The target was V-type ATP synthase subunit F from Euryarchaeota.

Target sequence: MKVAVLAFKRLSLGFLLGGVHEAFICETLDDAKQAMEICLKNSEIGVILVSKPVARMIPEMIREAKTSPRMIPVISIIPDIGDQPEVCGGTA

Starting binder sequence: SEERIRRILERVARALQRMREAGEISADQAIEFLSQVAAGLLGMTPESEEQLSPTRFSATARDDREVVRLVWDAAAETVTLERRRLH

Modelled complex:
Amino acid sequence: MKVAVLAFKRLSLGFLLGGVHEAFICETLDDAKQAMEICLKNSEIGVILVSKPVARMIPEMIREAKTSPRMIPVISIIPDIGDQPEVCGGTA
Amino acid sequence: SEERIRRILERVARALQRMREAGEISADQAIEFLSQVAAGLLGMTPESEEQLSPTRFSATARDDREVVRLVWDAAAETVTLERRRLH
């Protein structure tokens, strides 16, 4: 079972470097649609992690996939790190 | 199966740890990410997250019948799941 990530560039690349199987950089609605379609057609992908801003681009696709009688793939909405990568105690 | 879910969670946790070490996300973001992924894989509602030490984290999720507690040990690179049925 493979894991795929749909998010903006920084989060998608972070997960890919950390070892998830597939990561898609989704900056537009069309990016998000194409990435989701690819993931849904790939039977090896059992988990799709979607950041909140990407999920907001394709809410109907996510709703349809979540209400499917199939239990796979599981779609999980993950938090967004956004453009503010400040860590606690980081520089101003 | 639960073992497959656990191994997926360990892979995700490793990625989150690398991003945290690189300064890309905070510890709070890392456990929150892992908690939400775990709840999604289990079909449960995330309930709480807690940092137990600089390298140990826990989270809980539940549905109508069970509570699952996730423990992430970043130093050992392990994730464990503990199930408890509700009565």

All structures and binding effects described here were computed, and none was measured.

## Candidate 1: V12T

With V12T, predicted affinity for the target worsened. V12, in the binder's first helix, had only grazed target F15 and L49, yet the mutant could not be placed reliably on the target. Threonine is close to valine in size, so the likely cost was a hydroxyl group in nonpolar surroundings. The starting design remained the incumbent.

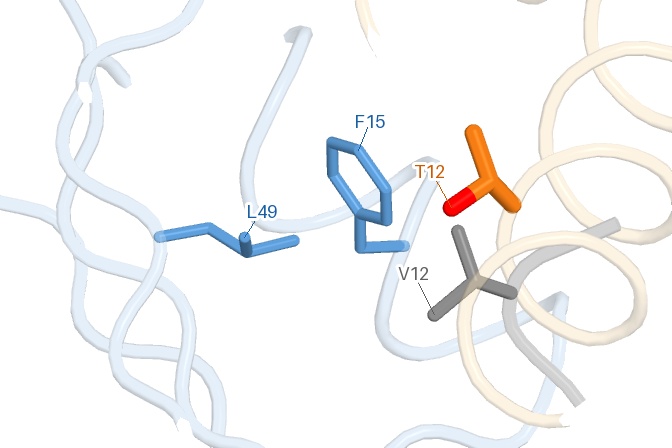
V12T is shown near target F15 and L49, with the old side chain gray, the new one orange and target residues blue. Here and below, any dashes link polar atoms that lie close in one sampled model; the text follows the consensus of the predictions, so the two can differ.

## Candidate 2: E32L

Swapping in E32L left predicted binding about level with the incumbent's. E32, in the second helix, had no consistent partner. Leucine reached target P85, but binder Q36 lost its packing against target P79, so gain and loss may have cancelled. The mutation was not kept.

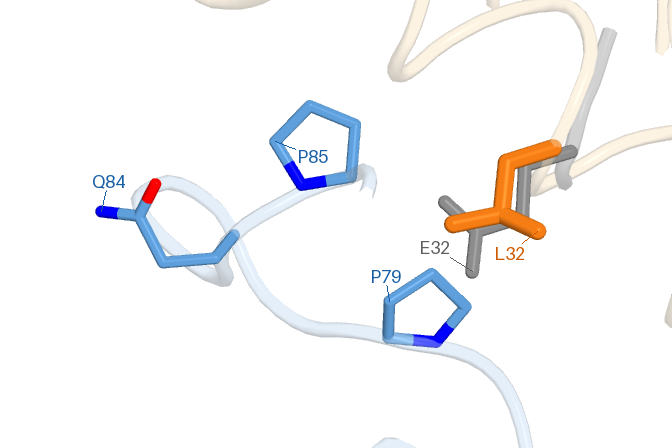
E32L is shown with target P79, Q84 and P85.

## Candidate 3: I8V/E24M

The I8V/E24M variant was predicted to bind more tightly than the incumbent. In the first helix, the shorter V8 retained target V3 and V47 but lost M1. In the following loop, M24 exchanged glutamate's salt bridge to target R10 for packing against R10 and G14. Nonpolar contact may have suited this spot better than an ion pair, although neither mutation was tested alone. The pair became the incumbent.

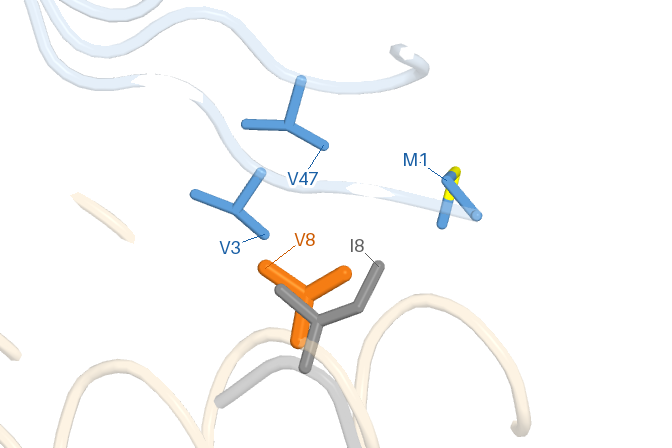
I8V is shown with target M1, V3 and V47.

## Candidate 4: V8I/Q36Y

Introduced together, V8I/Q36Y improved the computed affinity. The restored I8 regained target M1, kept V47 and lost V3. In the second helix, Q36 had rested on target P79, whereas Y36 covered both I78 and P79 and made a backbone hydrogen bond to S76.

Elsewhere, binder R18 gained a hydrogen bond to the backbone of target G18, and binder E32 met target P79. Binder R11 stopped packing against target G19 and V20, as did binder A15 against target F15. The broad aromatic ring plausibly helped, but the credit could not be divided. Both mutations were carried forward.

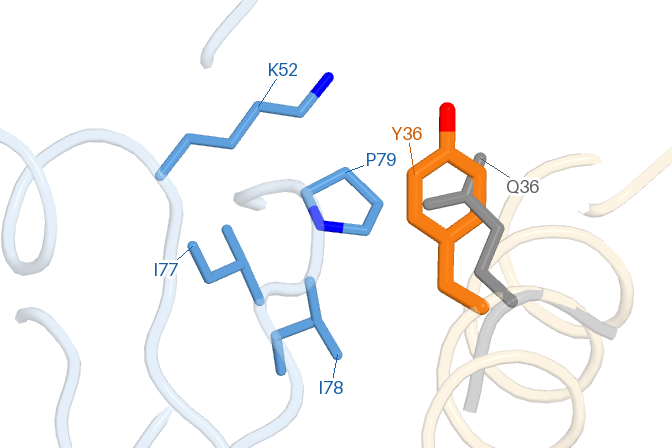
Q36Y is shown with target K52, I77, I78 and P79.

## Candidate 5: M24R

With M24R, predicted affinity fell sharply. Methionine had lain against target G14, while arginine only brushed target I81, and binder R18 lost its hydrogen bond to target G18. Glycine leaves a shallow patch on a helix that a flexible nonpolar chain can cover. Arginine probably suited it poorly, especially near the positive charge of target R10. M24 stayed.

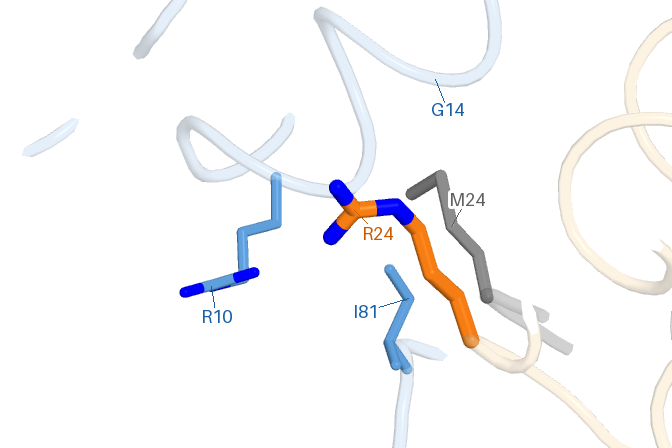
M24R is shown with target R10, G14 and I81.

## Candidate 6: R18L

Substituting R18L in the first helix produced a much weaker predicted binder. Leucine still touched target G18, but its side chain could not reproduce arginine's hydrogen bond to that residue's backbone. The cost could have come from the missing bond or from placing a branched nonpolar group beside polar backbone atoms. The candidate was set aside.

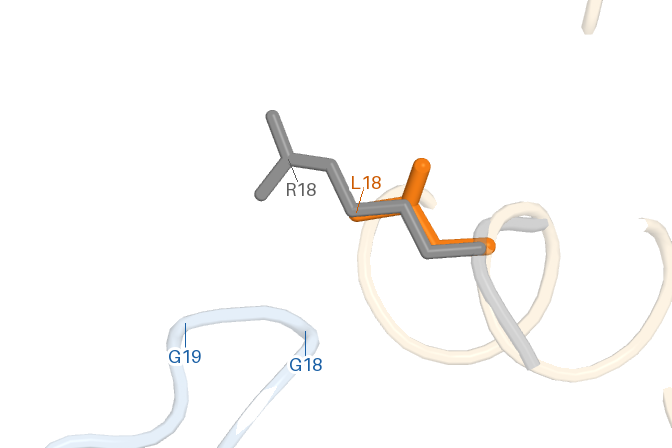
R18L is shown with target G18 and G19.

## Candidate 7: M24D

The M24D variant was predicted to bind far less tightly than the incumbent. Aspartate gave up target G14 and merely skimmed R10 and I81, forming no salt bridge. Renewed contact between binder A15 and target F15 did not compensate. Since charges of both signs had fared badly, this loop position appeared to prefer a long nonpolar chain, and methionine was retained.

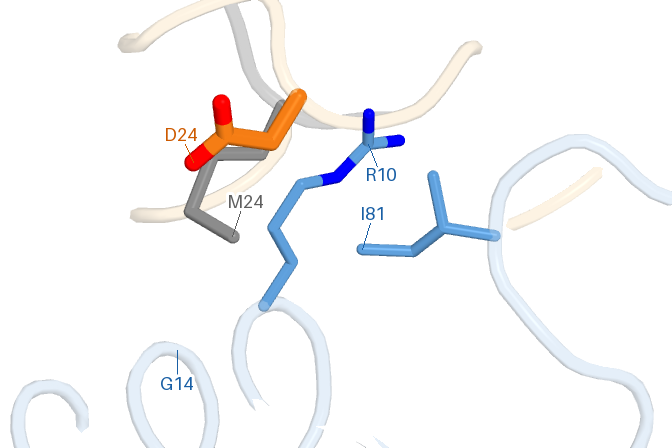
M24D is shown with target R10, G14 and I81.

## Candidate 8: A61I

Placed in the binder's second strand, A61I raised the modelled affinity. Neither residue made lasting contact with the target, so the interface offered no explanation. Isoleucine favors strands and might have steadied the binder's own fold. This candidate became the incumbent.

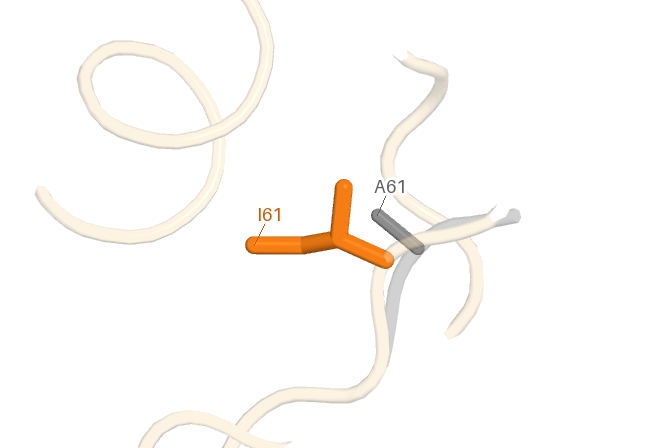
A61I is shown with no target residue near enough to draw.

## Candidate 9: R11V/I25A

With R11V/I25A, expected affinity dropped steeply. From the first helix, R11 had hydrogen-bonded to target H21 and the backbone of G19. Valine made neither bond and scarcely reached target V20. In the loop, A25 settled against target I81, which I25 had only grazed. Binder R4 also gained target I72, while binder L16 lost target F15. The missing hydrogen bonds were a plausible cause, but the mutations were not separated, and both were discarded.

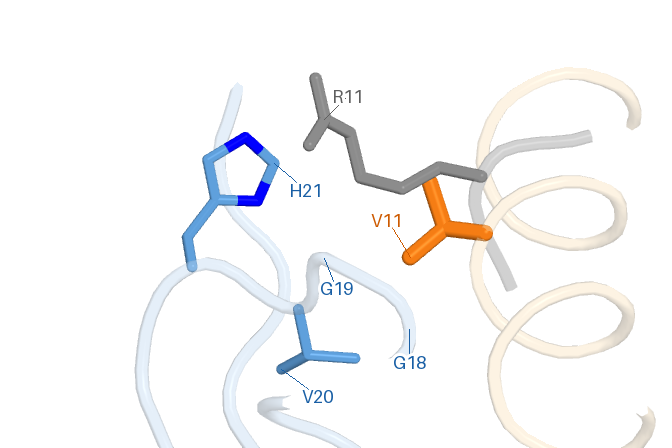
R11V is shown with target G18, G19, V20 and H21.

## Candidate 10: E32A

Swapping in E32A made the binder much weaker in the prediction. By this stage E32 lay against target P79, and alanine held no stable contact. Leucine had been tolerated in the starting design, which suggested that side-chain reach mattered more than charge, although the backgrounds differed. E32 was kept.

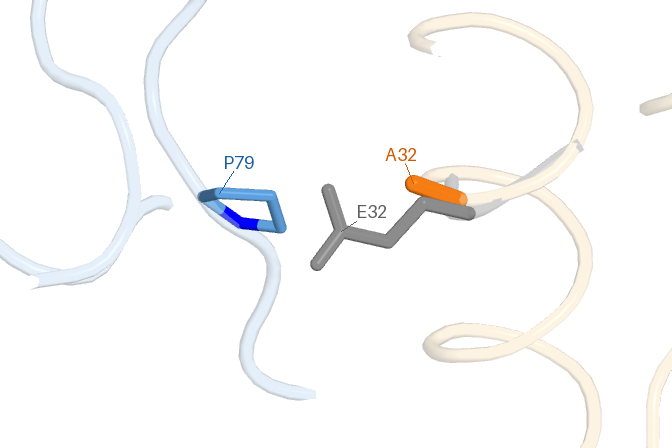
E32A is shown with target P79.

## Candidate 11: M19W

The M19W variant was computed to bind far more weakly than the incumbent. M19, in the first helix, had fitted against target G14 and F15, whereas the tryptophan variant had no dependable bound arrangement. A large, rigid ring probably could not occupy the space taken by a slender, flexible chain. The incumbent stood.

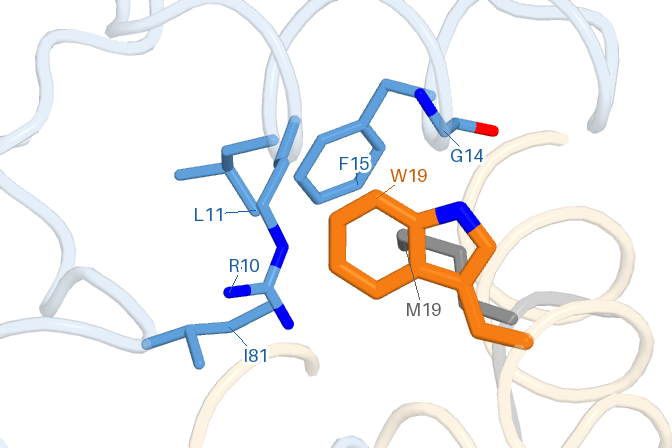
M19W is shown with target R10, L11, G14, F15 and I81.

## Candidate 12: F33L

Introduced into the second helix, F33L greatly improved predicted affinity. Phenylalanine had touched target L11, F15, I78, P79 and I81. Leucine kept only I78 and P79, while binder I25 gained packing against target I81. The smaller side chain may have relieved crowding and let its neighbors settle, a reminder that touching more residues need not mean fitting better. F33L joined the incumbent.

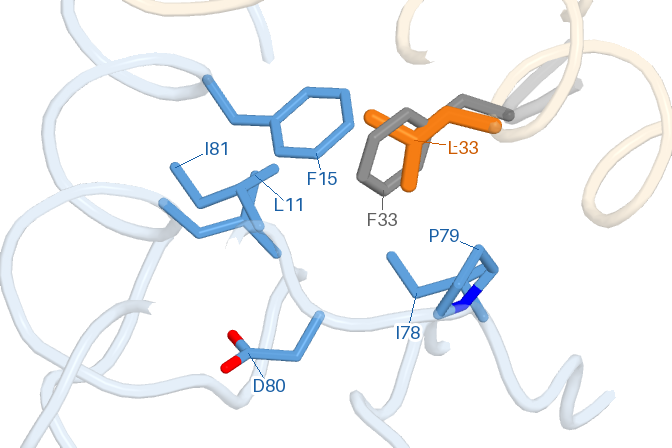
F33L is shown with target L11, F15, I78, P79, D80 and I81.

## Candidate 13: R18S

With R18S, computed affinity was roughly maintained. Serine lost the hydrogen bond to target G18 and made only glancing contact there, so the bond appeared dispensable in this background. The earlier R18L penalty may therefore have reflected leucine's shape or nonpolar character more than the absence of arginine. With no clear gain, R18 remained.

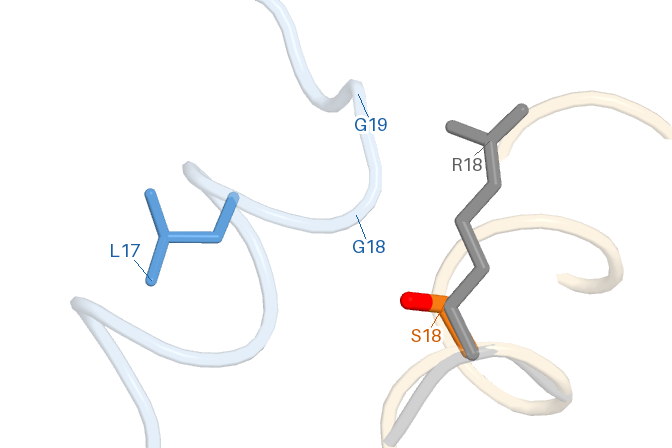
R18S is shown with target L17, G18 and G19.

## Candidate 14: Y36V

Substituting Y36V left a far weaker predicted binder. Valine still met target I78 and P79, but the backbone hydrogen bond to target S76 disappeared. Side chains can influence such bonds by positioning the main chain, and the short, branched valine, which is not well suited to helices, may have shifted this segment. Y36 was retained.

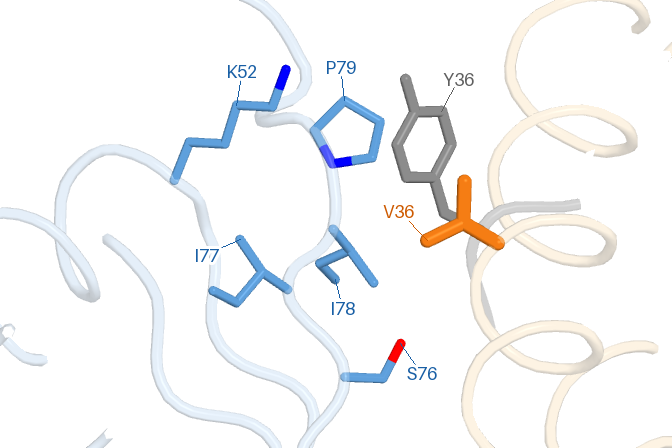
Y36V is shown with target K52, S76, I77, I78 and P79.

## Candidate 15: M24E/V37F

The M24E/V37F variant was predicted to bind much less tightly than the incumbent. M24 had covered target G14 and made a backbone hydrogen bond to R10, while V37, in the second helix, had rested on target L49. The mutant's placement was too uncertain to assign contacts. Restored charge in the loop, excess bulk at position 37 or both could have been responsible, and neither mutation was adopted.

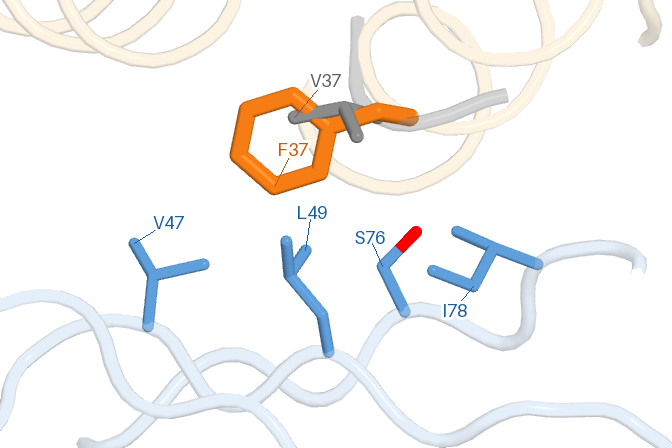
V37F is shown with target V47, L49, S76 and I78.

## Candidate 16: R18L/L41E

Introduced together, R18L/L41E compromised the modelled affinity. L18 again touched target G18 without a hydrogen bond. In the second helix, E41 kept leucine's partners, target V47 and V74, but set a charge against them, which probably carried a cost in shedding water. Because R18L alone had been unfavorable earlier, the share due to L41E was unknown. The incumbent was unchanged.

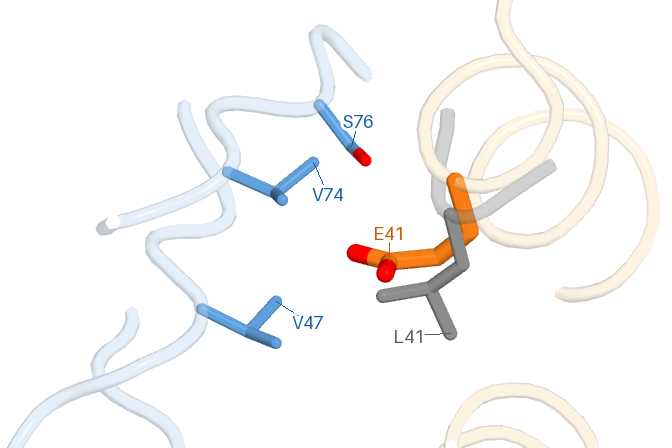
L41E is shown with target V47, V74 and S76.

## Candidate 17: A15L/M19T

With A15L/M19T, predicted affinity worsened greatly. These positions lay a turn apart on the first helix, where A15 had met target G18 and M19 had covered target G14 and F15. No trustworthy complex emerged for the mutant. Leucine may have obstructed a close approach, or threonine may have been too short and polar to replace methionine. Both were rejected.

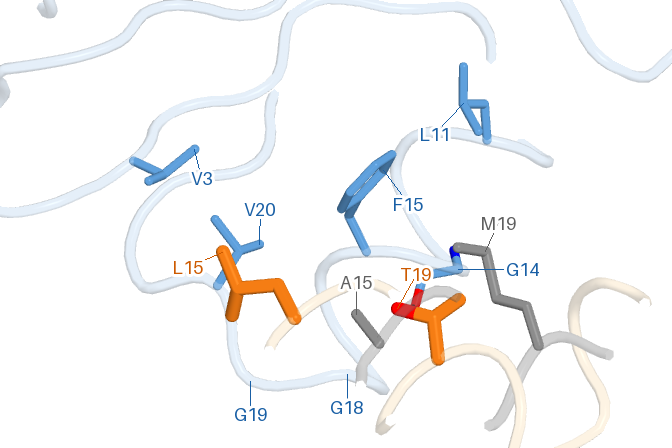
A15L/M19T is shown with target V3, L11, G14, F15, G18, G19 and V20.

## Candidate 18: Q29A

Swapping in Q29A gave a weaker predicted binder. Q29, in the second helix, had lightly touched target I81, and alanine had no persistent partner. So faint a contact did not readily explain the loss. Q29 was kept.

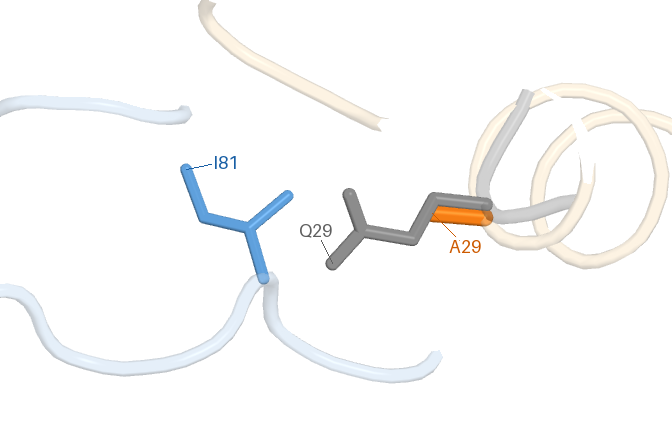
Q29A is shown with target I81.

## The final design and the target's preferences

The best design was candidate 12, which differed from the start by E24M/F33L/Q36Y/A61I. It was predicted to bind far more strongly than the starting binder, through a confidently modelled interface.

Final binder sequence: SEERIRRILERVARALQRMREAGMISADQAIELLSYVAAGLLGMTPESEEQLSPTRFSATIRDDREVVRLVWDAAAETVTLERRRLH

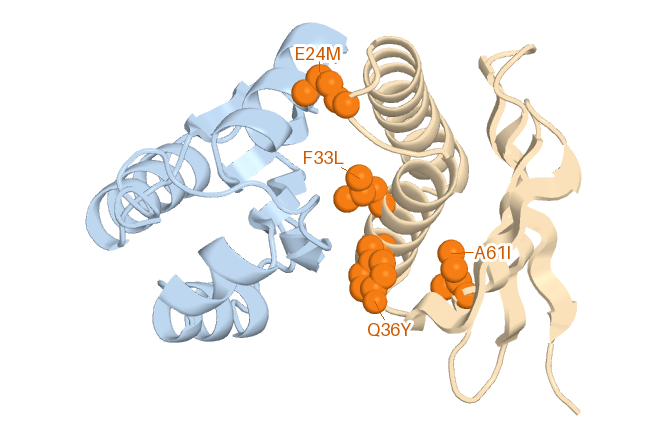
The final complex is shown with the target pale blue, the binder pale orange and side chains that differ from the start as orange spheres.

Along the target helix bearing G14, F15 and G18, the predictions favored close nonpolar packing from the binder: a small A15, leucine at 16 and flexible methionines at 19 and 24. At the polar edge, they favored retaining binder R11 beside target G19 and H21, while binder position 18 accepted arginine or serine.

Over target I78 and P79, the preferred binder residues were leucine at 33, tyrosine at 36 with its backbone hydrogen bond to target S76, and something longer than alanine at 32. The binder's aliphatic I8, V37 and L41 covered target V47, L49 and V74. Binder V12, Q29 and I61 were also favored despite little or no direct contact.

The predictions argued against charge at binder position 24, leucine at 18, valine at 36 and aromatic bulk at 19 or 33. Enlarging 15 or 37, shortening 11 and charging 41 were also suspect, though tested only in pairs. Overall, they favored side chains sized to the space available, with nonpolar groups over the hydrophobic surface and polar groups at its rim.